The surface this antibody Fv covers is a patchwork of helix, strand and loop on a calmodulin-binding protein from a flowering plant. All structures and binding effects here are model predictions, and experiments might show otherwise.

Target sequence: MGNSAAQIDPRHRYGHNLHFYYDIWFKSESNQPFFYWLDVGDGREINLDKCSRNKLQNQCIEYLGPKERETYEVIVEDGRLVYKQSKMPVATTEGSKWIFVLSTSRVLYVGQKKKGKFQHSSFLSGGATTSSGRLVAVEGVLKAIWPYSGHYLPTEENFKEFIVFLRRNNVDLSNVKVNI

Starting design: VH: QVQLVQSGAEVKKPGASVKVSCKASGYTSTLYADHWVRQAPGQGLEWMGTIFPEVDLTNYAQKFQGRVSMTRDTSTSTVYMELSSLRYEDTAVYYCARIVKSREESGDGYYPTLREYWGQGTLVTVSS VL: QSVLTQPASVSGSPGQSITISCTGTSSDIGDGDFVSWYQQHPGKAPKLMIYEDSKRASGVSSRFSGSKSGNTASLTISGLQAEDEADYYCFSFGPPDGDVFGGGTKLTVL

The two are predicted to dock like this:
Amino acid sequence: MGNSAAQIDPRHRYGHNLHFYYDIWFKSESNQPFFYWLDVGDGREINLDKCSRNKLQNQCIEYLGPKERETYEVIVEDGRLVYKQSKMPVATTEGSKWIFVLSTSRVLYVGQKKKGKFQHSSFLSGGATTSSGRLVAVEGVLKAIWPYSGHYLPTEENFKEFIVFLRRNNVDLSNVKVNI
Amino acid sequence: QVQLVQSGAEVKKPGASVKVSCKASGYTSTLYADHWVRQAPGQGLEWMGTIFPEVDLTNYAQKFQGRVSMTRDTSTSTVYMELSSLRYEDTAVYYCARIVKSREESGDGYYPTLREYWGQGTLVTVSS
Amino acid sequence: QSVLTQPASVSGSPGQSITISCTGTSSDIGDGDFVSWYQQHPGKAPKLMIYEDSKRASGVSSRFSGSKSGNTASLTISGLQAEDEADYYCFSFGPPDGDVFGGGTKLTVL
Repeated sequence: MGNSAAQIDPRHRYGHNLHFYYDIWFKSESNQPFFYWLDVGDGREINLDKCSRNKLQNQCIEYLGPKERETYEVIVEDGRLVYKQSKMPVATTEGSKWIFVLSTSRVLYVGQKKKGKFQHSSFLSGGATTSSGRLVAVEGVLKAIWPYSGHYLPTEENFKEFIVFLRRNNVDLSNVKVNI
Repeated sequence: QVQLVQSGAEVKKPGASVKVSCKASGYTSTLYADHWVRQAPGQGLEWMGTIFPEVDLTNYAQKFQGRVSMTRDTSTSTVYMELSSLRYEDTAVYYCARIVKSREESGDGYYPTLREYWGQGTLVTVSS
Repeated sequence: QSVLTQPASVSGSPGQSITISCTGTSSDIGDGDFVSWYQQHPGKAPKLMIYEDSKRASGVSSRFSGSKSGNTASLTISGLQAEDEADYYCFSFGPPDGDVFGGGTKLTVL
């Protein structure tokens, strides 16, 4: 298995403009891994007019380590979504996007999306997920779900697993809107 | 790619029930949802509810809570809408519509887009 | 009560631009609620034109654009053509009162 950096979609770590640098790396036929080449290797001094290094750095997606992601972990208590560490109910603010991932070990993470800074891949540092999407909750009560993640299309199996997770944890789905 | 064919017109008496079918042909490899929308003669569109057939999840409009049931038969790729306790004002054309997120190539990548497919409509007439 | 208000009719000449408005409450159209626009020709099923406020459905001409400001969504059709003559409905999709159609707007191309 390759390291996590080699398997991460470049567009998700450094934003959409990363492909300008990826194309140079690919054409150079470097034997350095792309992110090593870019950050510390032979490509470190390349600076493009179309996308400067400073602009590229400002688009870097935050990736959470295991300790950092613990503050985003959500459990269900009495049918309500609450943060495991703080015990605060999930309350999604108007005018902002709130996103979730369900890990392969069935751990739910919820946080606010920040364009160009924090997205679905942030929770598990680009690791695999069982399900991902957007949600709305008011005082821990789930109101709406968007069962998709940015550029990824959900499969029926991914969505089914999230619904099973919610039902097993006694979340009432009768008044939850699903937006597709 | 996807075609939706609905069952034929029906005439019902007040108090009866009607069950309209919507059969899908074509393949969907991504998440989809089926809406039911009706239109009374000379009137606008009215959303009745949505079903997600592969997970048996439904969202009903509050107006129809208790009178509407949306079900599916995945072996025949058919979804059903049943409306009970029919009234004269339930006379309408009933449409099913399938919403599918699909992948569209654009420039150097792909992006999700939305496609929506509609059945031909089923006239339900409630008459004494 | 969720009510989406559209003008009953609008008209324009070929080549002109027109805008159809859809006004609701903050719970119908405000931040976080998505608006879609549908076109319906007589005797035909509706066709999705715009979803998520401003995104064009697959195969829809760039002459159609959607926008949202405050509690008002707008559908703009540029370069009017005879085939654009139809009924247009806005649709609000979101929590908690959720899904509702506007009353519809008849577009006449003169």

Numbering runs sequentially along each chain. Binder residues are labelled heavy-chain or light-chain, and unlabelled residues belong to the target. Each trial is compared with the working design, the best so far.

Q: Heavy-chain Y32 only grazes E156 and I180. Is heavy-chain Y32F expected to keep, gain or lose binding?

A: It likely keeps it, and the working design stands. Phenylalanine makes the same glancing contacts, suggesting that the hydroxyl contributes little.

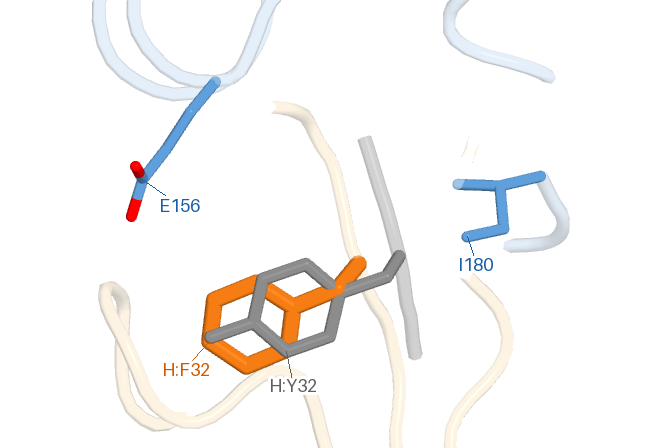
Heavy-chain Y32F beside E156 and I180, with the old side chain gray, the new one orange and target residues blue. These views use one predicted model apiece and draw its polar contacts as dashes; the discussion ignores those that don't recur across predictions.

Q: Heavy-chain F52 rests on F159 and V178, while light-chain P96 has no steady contact. Does heavy-chain F52R with light-chain P96L improve, impair or maintain binding?

A: It likely maintains binding, and is not kept. The arginine gives up F159 but hydrogen-bonds to the V178 backbone, and the leucine reaches V136 and K143. Gains and losses may cancel.

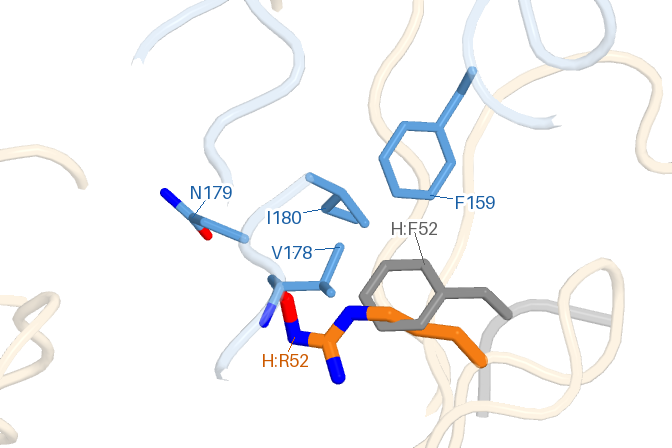
Heavy-chain F52R with F159, V178, N179 and I180.

Q: Heavy-chain V55 touches F159 and K160, with a backbone hydrogen bond to R167. Heavy-chain Y111 lies against H16 and hydrogen-bonds to it. Weaker or stronger with heavy-chain V55I/Y111W?

A: Neither, by prediction, so nothing changes. Isoleucine adds I163 but loses the R167 bond, and tryptophan trades H16 for G150. The extra bulk seems only to exchange contacts.

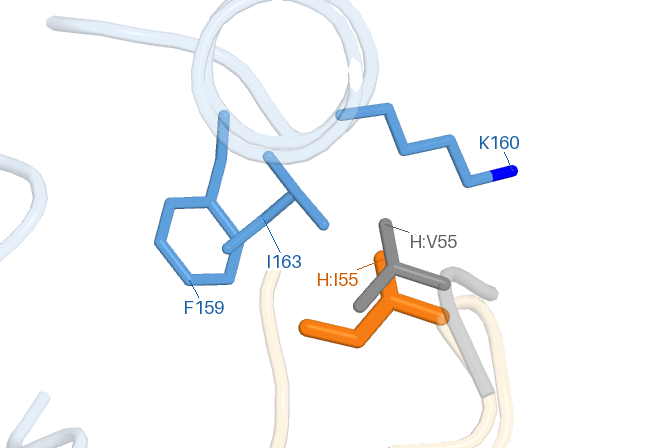
Heavy-chain V55I with F159, K160 and I163.

Q: Heavy-chain F52 sits on F159 and V178, heavy-chain S102 brushes L153, and heavy-chain L114 has no stable contact. Does heavy-chain F52R/S102I/L114F retain, exceed or fall short of the working design's binding?

A: It is predicted to fall far short, and is dropped. No reliable binding arrangement emerges. Since heavy-chain F52R was tolerated earlier, the bulkier CDR-H3 residues or the combination may be responsible.

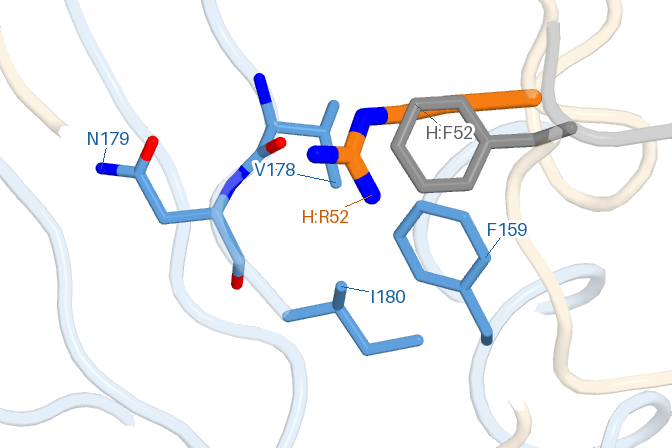
Heavy-chain F52R, laid onto the earlier design's pose, with F159, V178, N179 and I180.

Q: Heavy-chain L57 contacts V178, heavy-chain Y111 bonds to H16, and light-chain F34 leans on R134 and W146. How would affinity compare with heavy-chain L57R/Y111F and light-chain F34M?

A: Predicted affinity is much lower, and the variant is discarded. Its placement is too uncertain to read contacts. Putting a charge by a hydrophobic patch, removing a hydroxyl and losing a ring could each contribute.

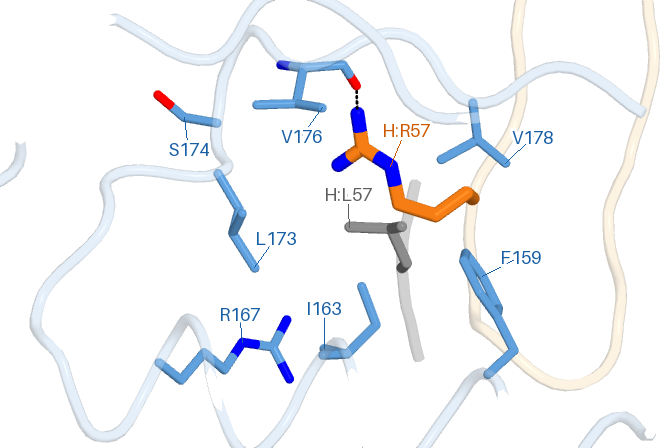
Heavy-chain L57R near F159, I163, R167, L173 and V178.

Q: Heavy-chain T30 lies on L153, and heavy-chain P112 skims G150 and L153. Should heavy-chain T30S/P112Y keep, gain or lose binding?

A: It likely gains, and becomes the working design. The binder shifts, leaving the serine just grazing E156. The tyrosine settles against Y148 and L153 and hydrogen-bonds to the P154 backbone. A ring with a polar tip plausibly suits this loop, though this trial cannot separate the mutations.

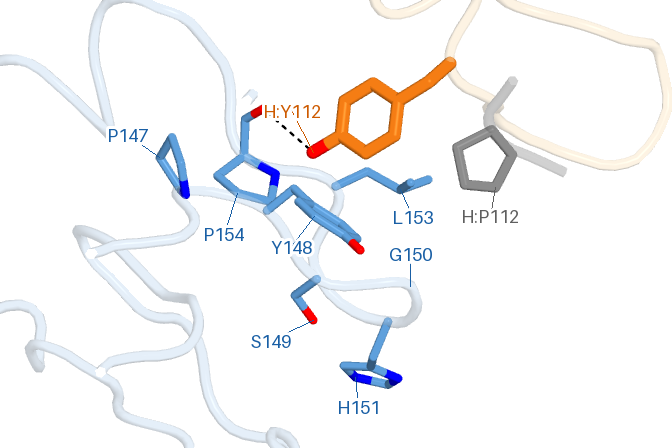
Heavy-chain P112Y by the target loop including Y148, G150, L153 and P154.

Q: Heavy-chain Y32 grazes E156 and I180, and light-chain F34 now only brushes Y148. Heavy-chain V55 touches K160 and I163, its backbone bonded to R167. Does heavy-chain Y32N/V55K with light-chain F34L improve, impair or maintain binding?

A: It likely impairs binding severely, and is set aside. The model cannot place the binder with confidence. Lysine near the positive K160 and R167 is one suspect, but is not tested alone.

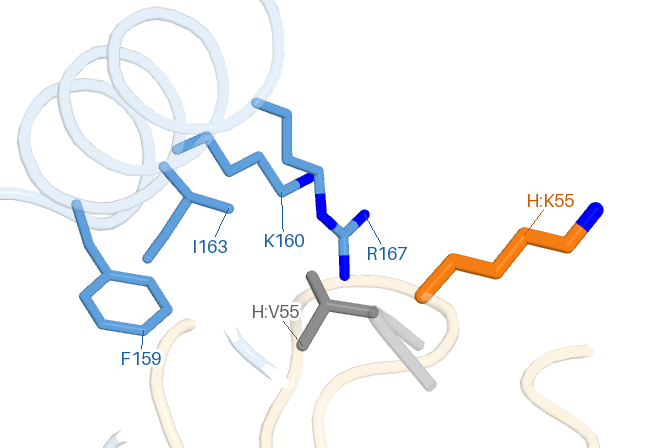
Heavy-chain V55K with F159, K160, I163 and R167.

Q: Heavy-chain K101 makes only faint contact with Y148 and I180. Weaker or stronger with heavy-chain K101W?

A: Weaker in the prediction, so lysine stays. Tryptophan packs against L153 and I180, but heavy-chain Y112 loses its bond to the P154 backbone. The large ring may disturb its neighbour's fit.

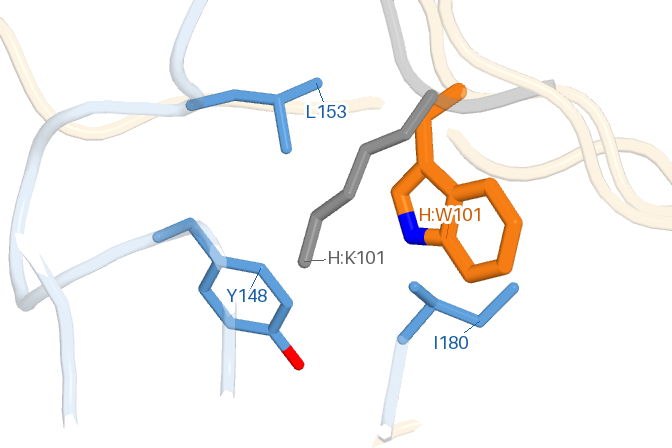
Heavy-chain K101W with Y148, L153 and I180.

Q: Light-chain P95 now just reaches K177. Does light-chain P95I retain, exceed or fall short of the working design's binding?

A: It is predicted to exceed it, and is carried forward. Isoleucine nestles among R134, L135, V136, A144, I145, W146 and N179, while the light-chain G94 backbone gains a hydrogen bond to N179. A branched hydrophobic side chain appears to fill this largely nonpolar strand surface better than proline.

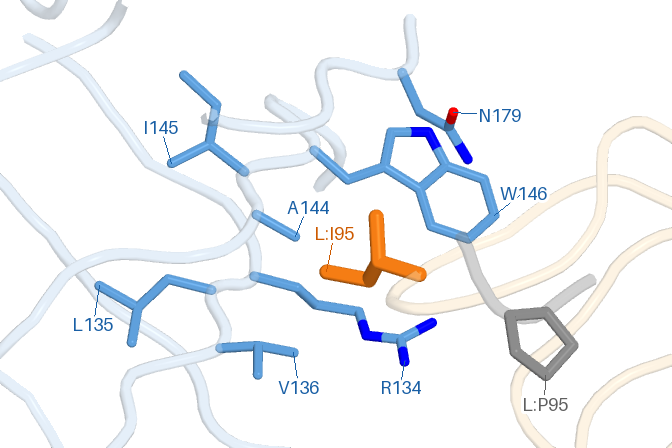
Light-chain P95I, with the old binder laid onto the new pose, near R134, V136, A144, W146 and N179.

Q: Heavy-chain I99 lightly touches I180. How would the affinity of a version differing only by heavy-chain I99N compare?

A: Computed affinity is lower, so isoleucine remains. Asparagine makes no steady contact, the light-chain G94 bond to N179 disappears, and light-chain I95 loses R134 and L135. The isoleucine may support the surrounding loops in a way a polar residue cannot.

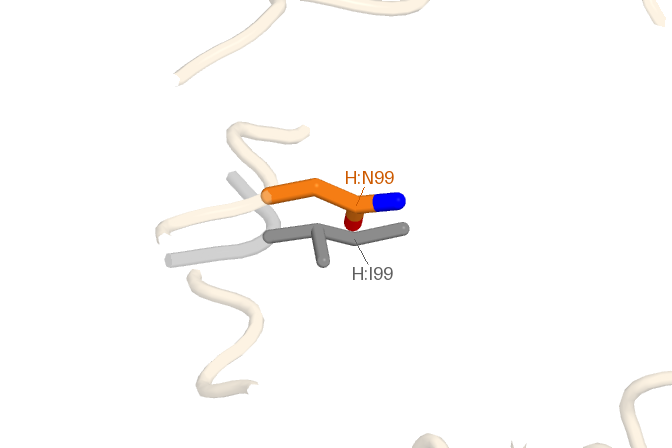
Heavy-chain I99N, with no target residue close enough to draw.

Q: Heavy-chain A33 sits against I180, and heavy-chain D56 grazes R167. Is heavy-chain A33I/D56N expected to keep, gain or lose binding?

A: It likely loses binding, and is not adopted. Isoleucine reaches V178 as well as I180, but heavy-chain F52 loses both. The asparagine still only grazes R167. Crowding, or removing a negative charge near that arginine, could explain the loss.

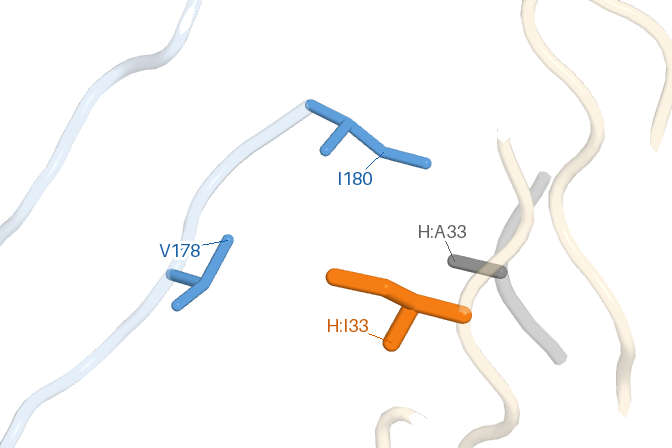
Heavy-chain A33I with V178 and I180.

Q: Heavy-chain L31 packs against E156, F159 and I180. Does heavy-chain L31I improve, impair or maintain binding?

A: It likely impairs binding, so the working design is unchanged. Isoleucine swaps F159 for T155, and the light-chain G94 bond to N179 is lost. Branching closer to the backbone may fit this pose less well.

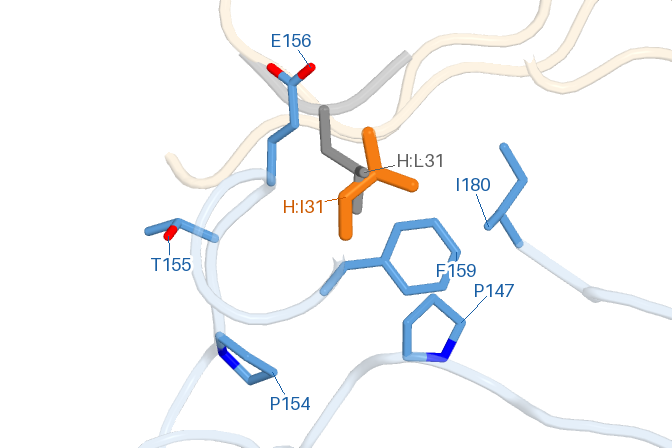
Heavy-chain L31I near T155, E156, F159 and I180.

Q: Heavy-chain Y112 lies on Y148 and L153 and bonds to the P154 backbone. Weaker or stronger with heavy-chain Y112S?

A: Weaker, the model predicts, and tyrosine stays. Serine hardly reaches L153 and loses the other contacts. A hydroxyl apparently needs the ring's reach and packing here, which supports a role for tyrosine in the earlier gain.

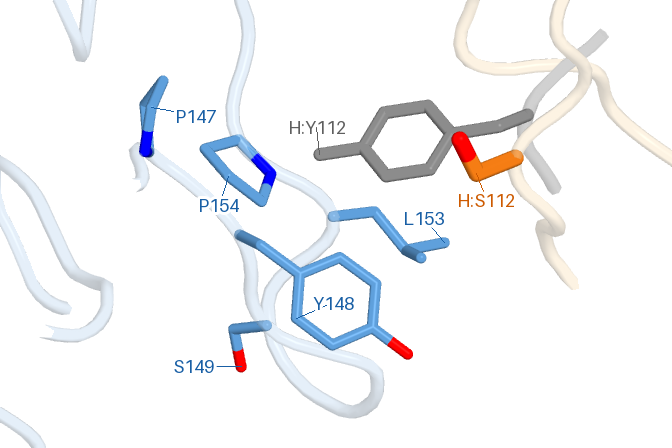
Heavy-chain Y112S with P147, Y148, S149, L153 and P154.

Q: Heavy-chain V55 covers F159, K160 and I163, its backbone bonded to R167. Light-chain D31 forms a salt bridge and a backbone hydrogen bond with K97, and light-chain G98 skims K177. Does heavy-chain V55A with light-chain D31Q/G98V retain, exceed or fall short of the working design's binding?

A: It falls far short in the prediction, and is dropped. Alanine keeps only F159 and the R167 bond. Glutamine loses K97 and merely brushes E94 and G95, and valine finds no steady partner. Reduced helix packing and the missing salt bridge may both matter.

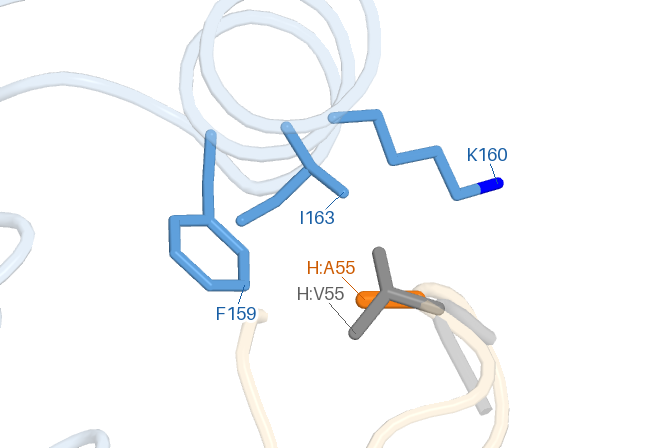
Heavy-chain V55A with F159, K160 and I163.

Q: Heavy-chain L31 touches E156, F159 and I180, heavy-chain Y32 grazes I180, and light-chain D99 forms a salt bridge with K177. How would affinity compare with heavy-chain L31I/Y32S and light-chain D99Y?

A: Predicted affinity is higher, and this becomes the working design. The binder shifts, the isoleucine has no steady contact, and the serine hydrogen-bonds to E156. The tyrosine packs against N179 and hydrogen-bonds to it and to the V178 and I180 backbones. Since heavy-chain L31I alone was unfavorable, these new bonds plausibly drive the gain, though neither of the other mutations is isolated.

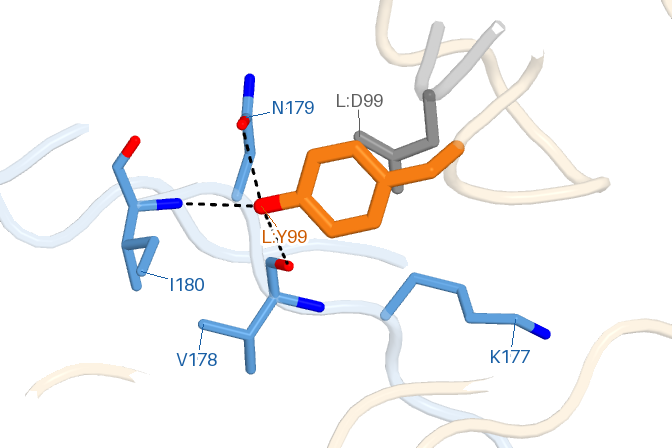
Light-chain D99Y with K177, V178, N179 and I180.

The best design overall carries heavy-chain T30S/L31I/Y32S/P112Y and light-chain P95I/D99Y. It is predicted to bind far better than the start, with a confidently modelled interface.

Final design: VH: QVQLVQSGAEVKKPGASVKVSCKASGYTSSISADHWVRQAPGQGLEWMGTIFPEVDLTNYAQKFQGRVSMTRDTSTSTVYMELSSLRYEDTAVYYCARIVKSREESGDGYYYTLREYWGQGTLVTVSS VL: QSVLTQPASVSGSPGQSITISCTGTSSDIGDGDFVSWYQQHPGKAPKLMIYEDSKRASGVSSRFSGSKSGNTASLTISGLQAEDEADYYCFSFGIPDGYVFGGGTKLTVL

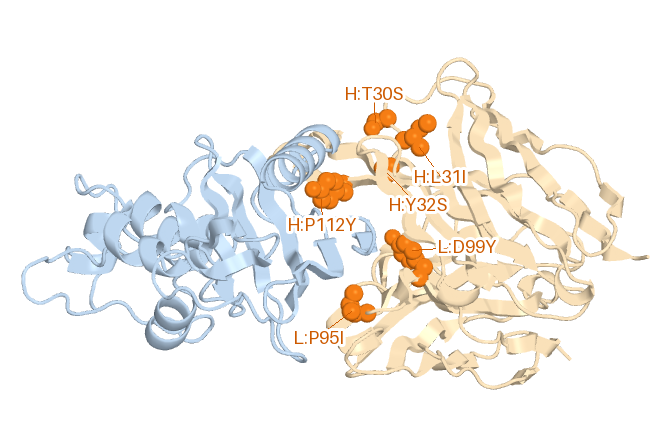
The whole final complex, with the target pale blue, the binder pale orange and side chains that differ from the start as orange spheres.

The predictions favor a binder that surrounds the target's end, V176 to I180. Heavy-chain A33, F52 and I99 and light-chain F93 supply nonpolar packing there, while heavy-chain N59 and light-chain Y99 hydrogen-bond to its backbone. The best single-mutation evidence supports tyrosine at heavy-chain 112, against Y148, L153 and P154, and isoleucine at light-chain 95, against A144 and W146. Along the helix, the predictions favor a medium-sized hydrophobic residue at heavy-chain 55 and, less certainly, a small polar one at heavy-chain 32 facing E156.

They disfavor tryptophan at heavy-chain 101, asparagine at heavy-chain 99 and serine at heavy-chain 112. With evidence only from combined mutations, they also caution against positive charge at heavy-chain 55 or 57, more bulk at heavy-chain 33, and losing the acidic residue at light-chain 31.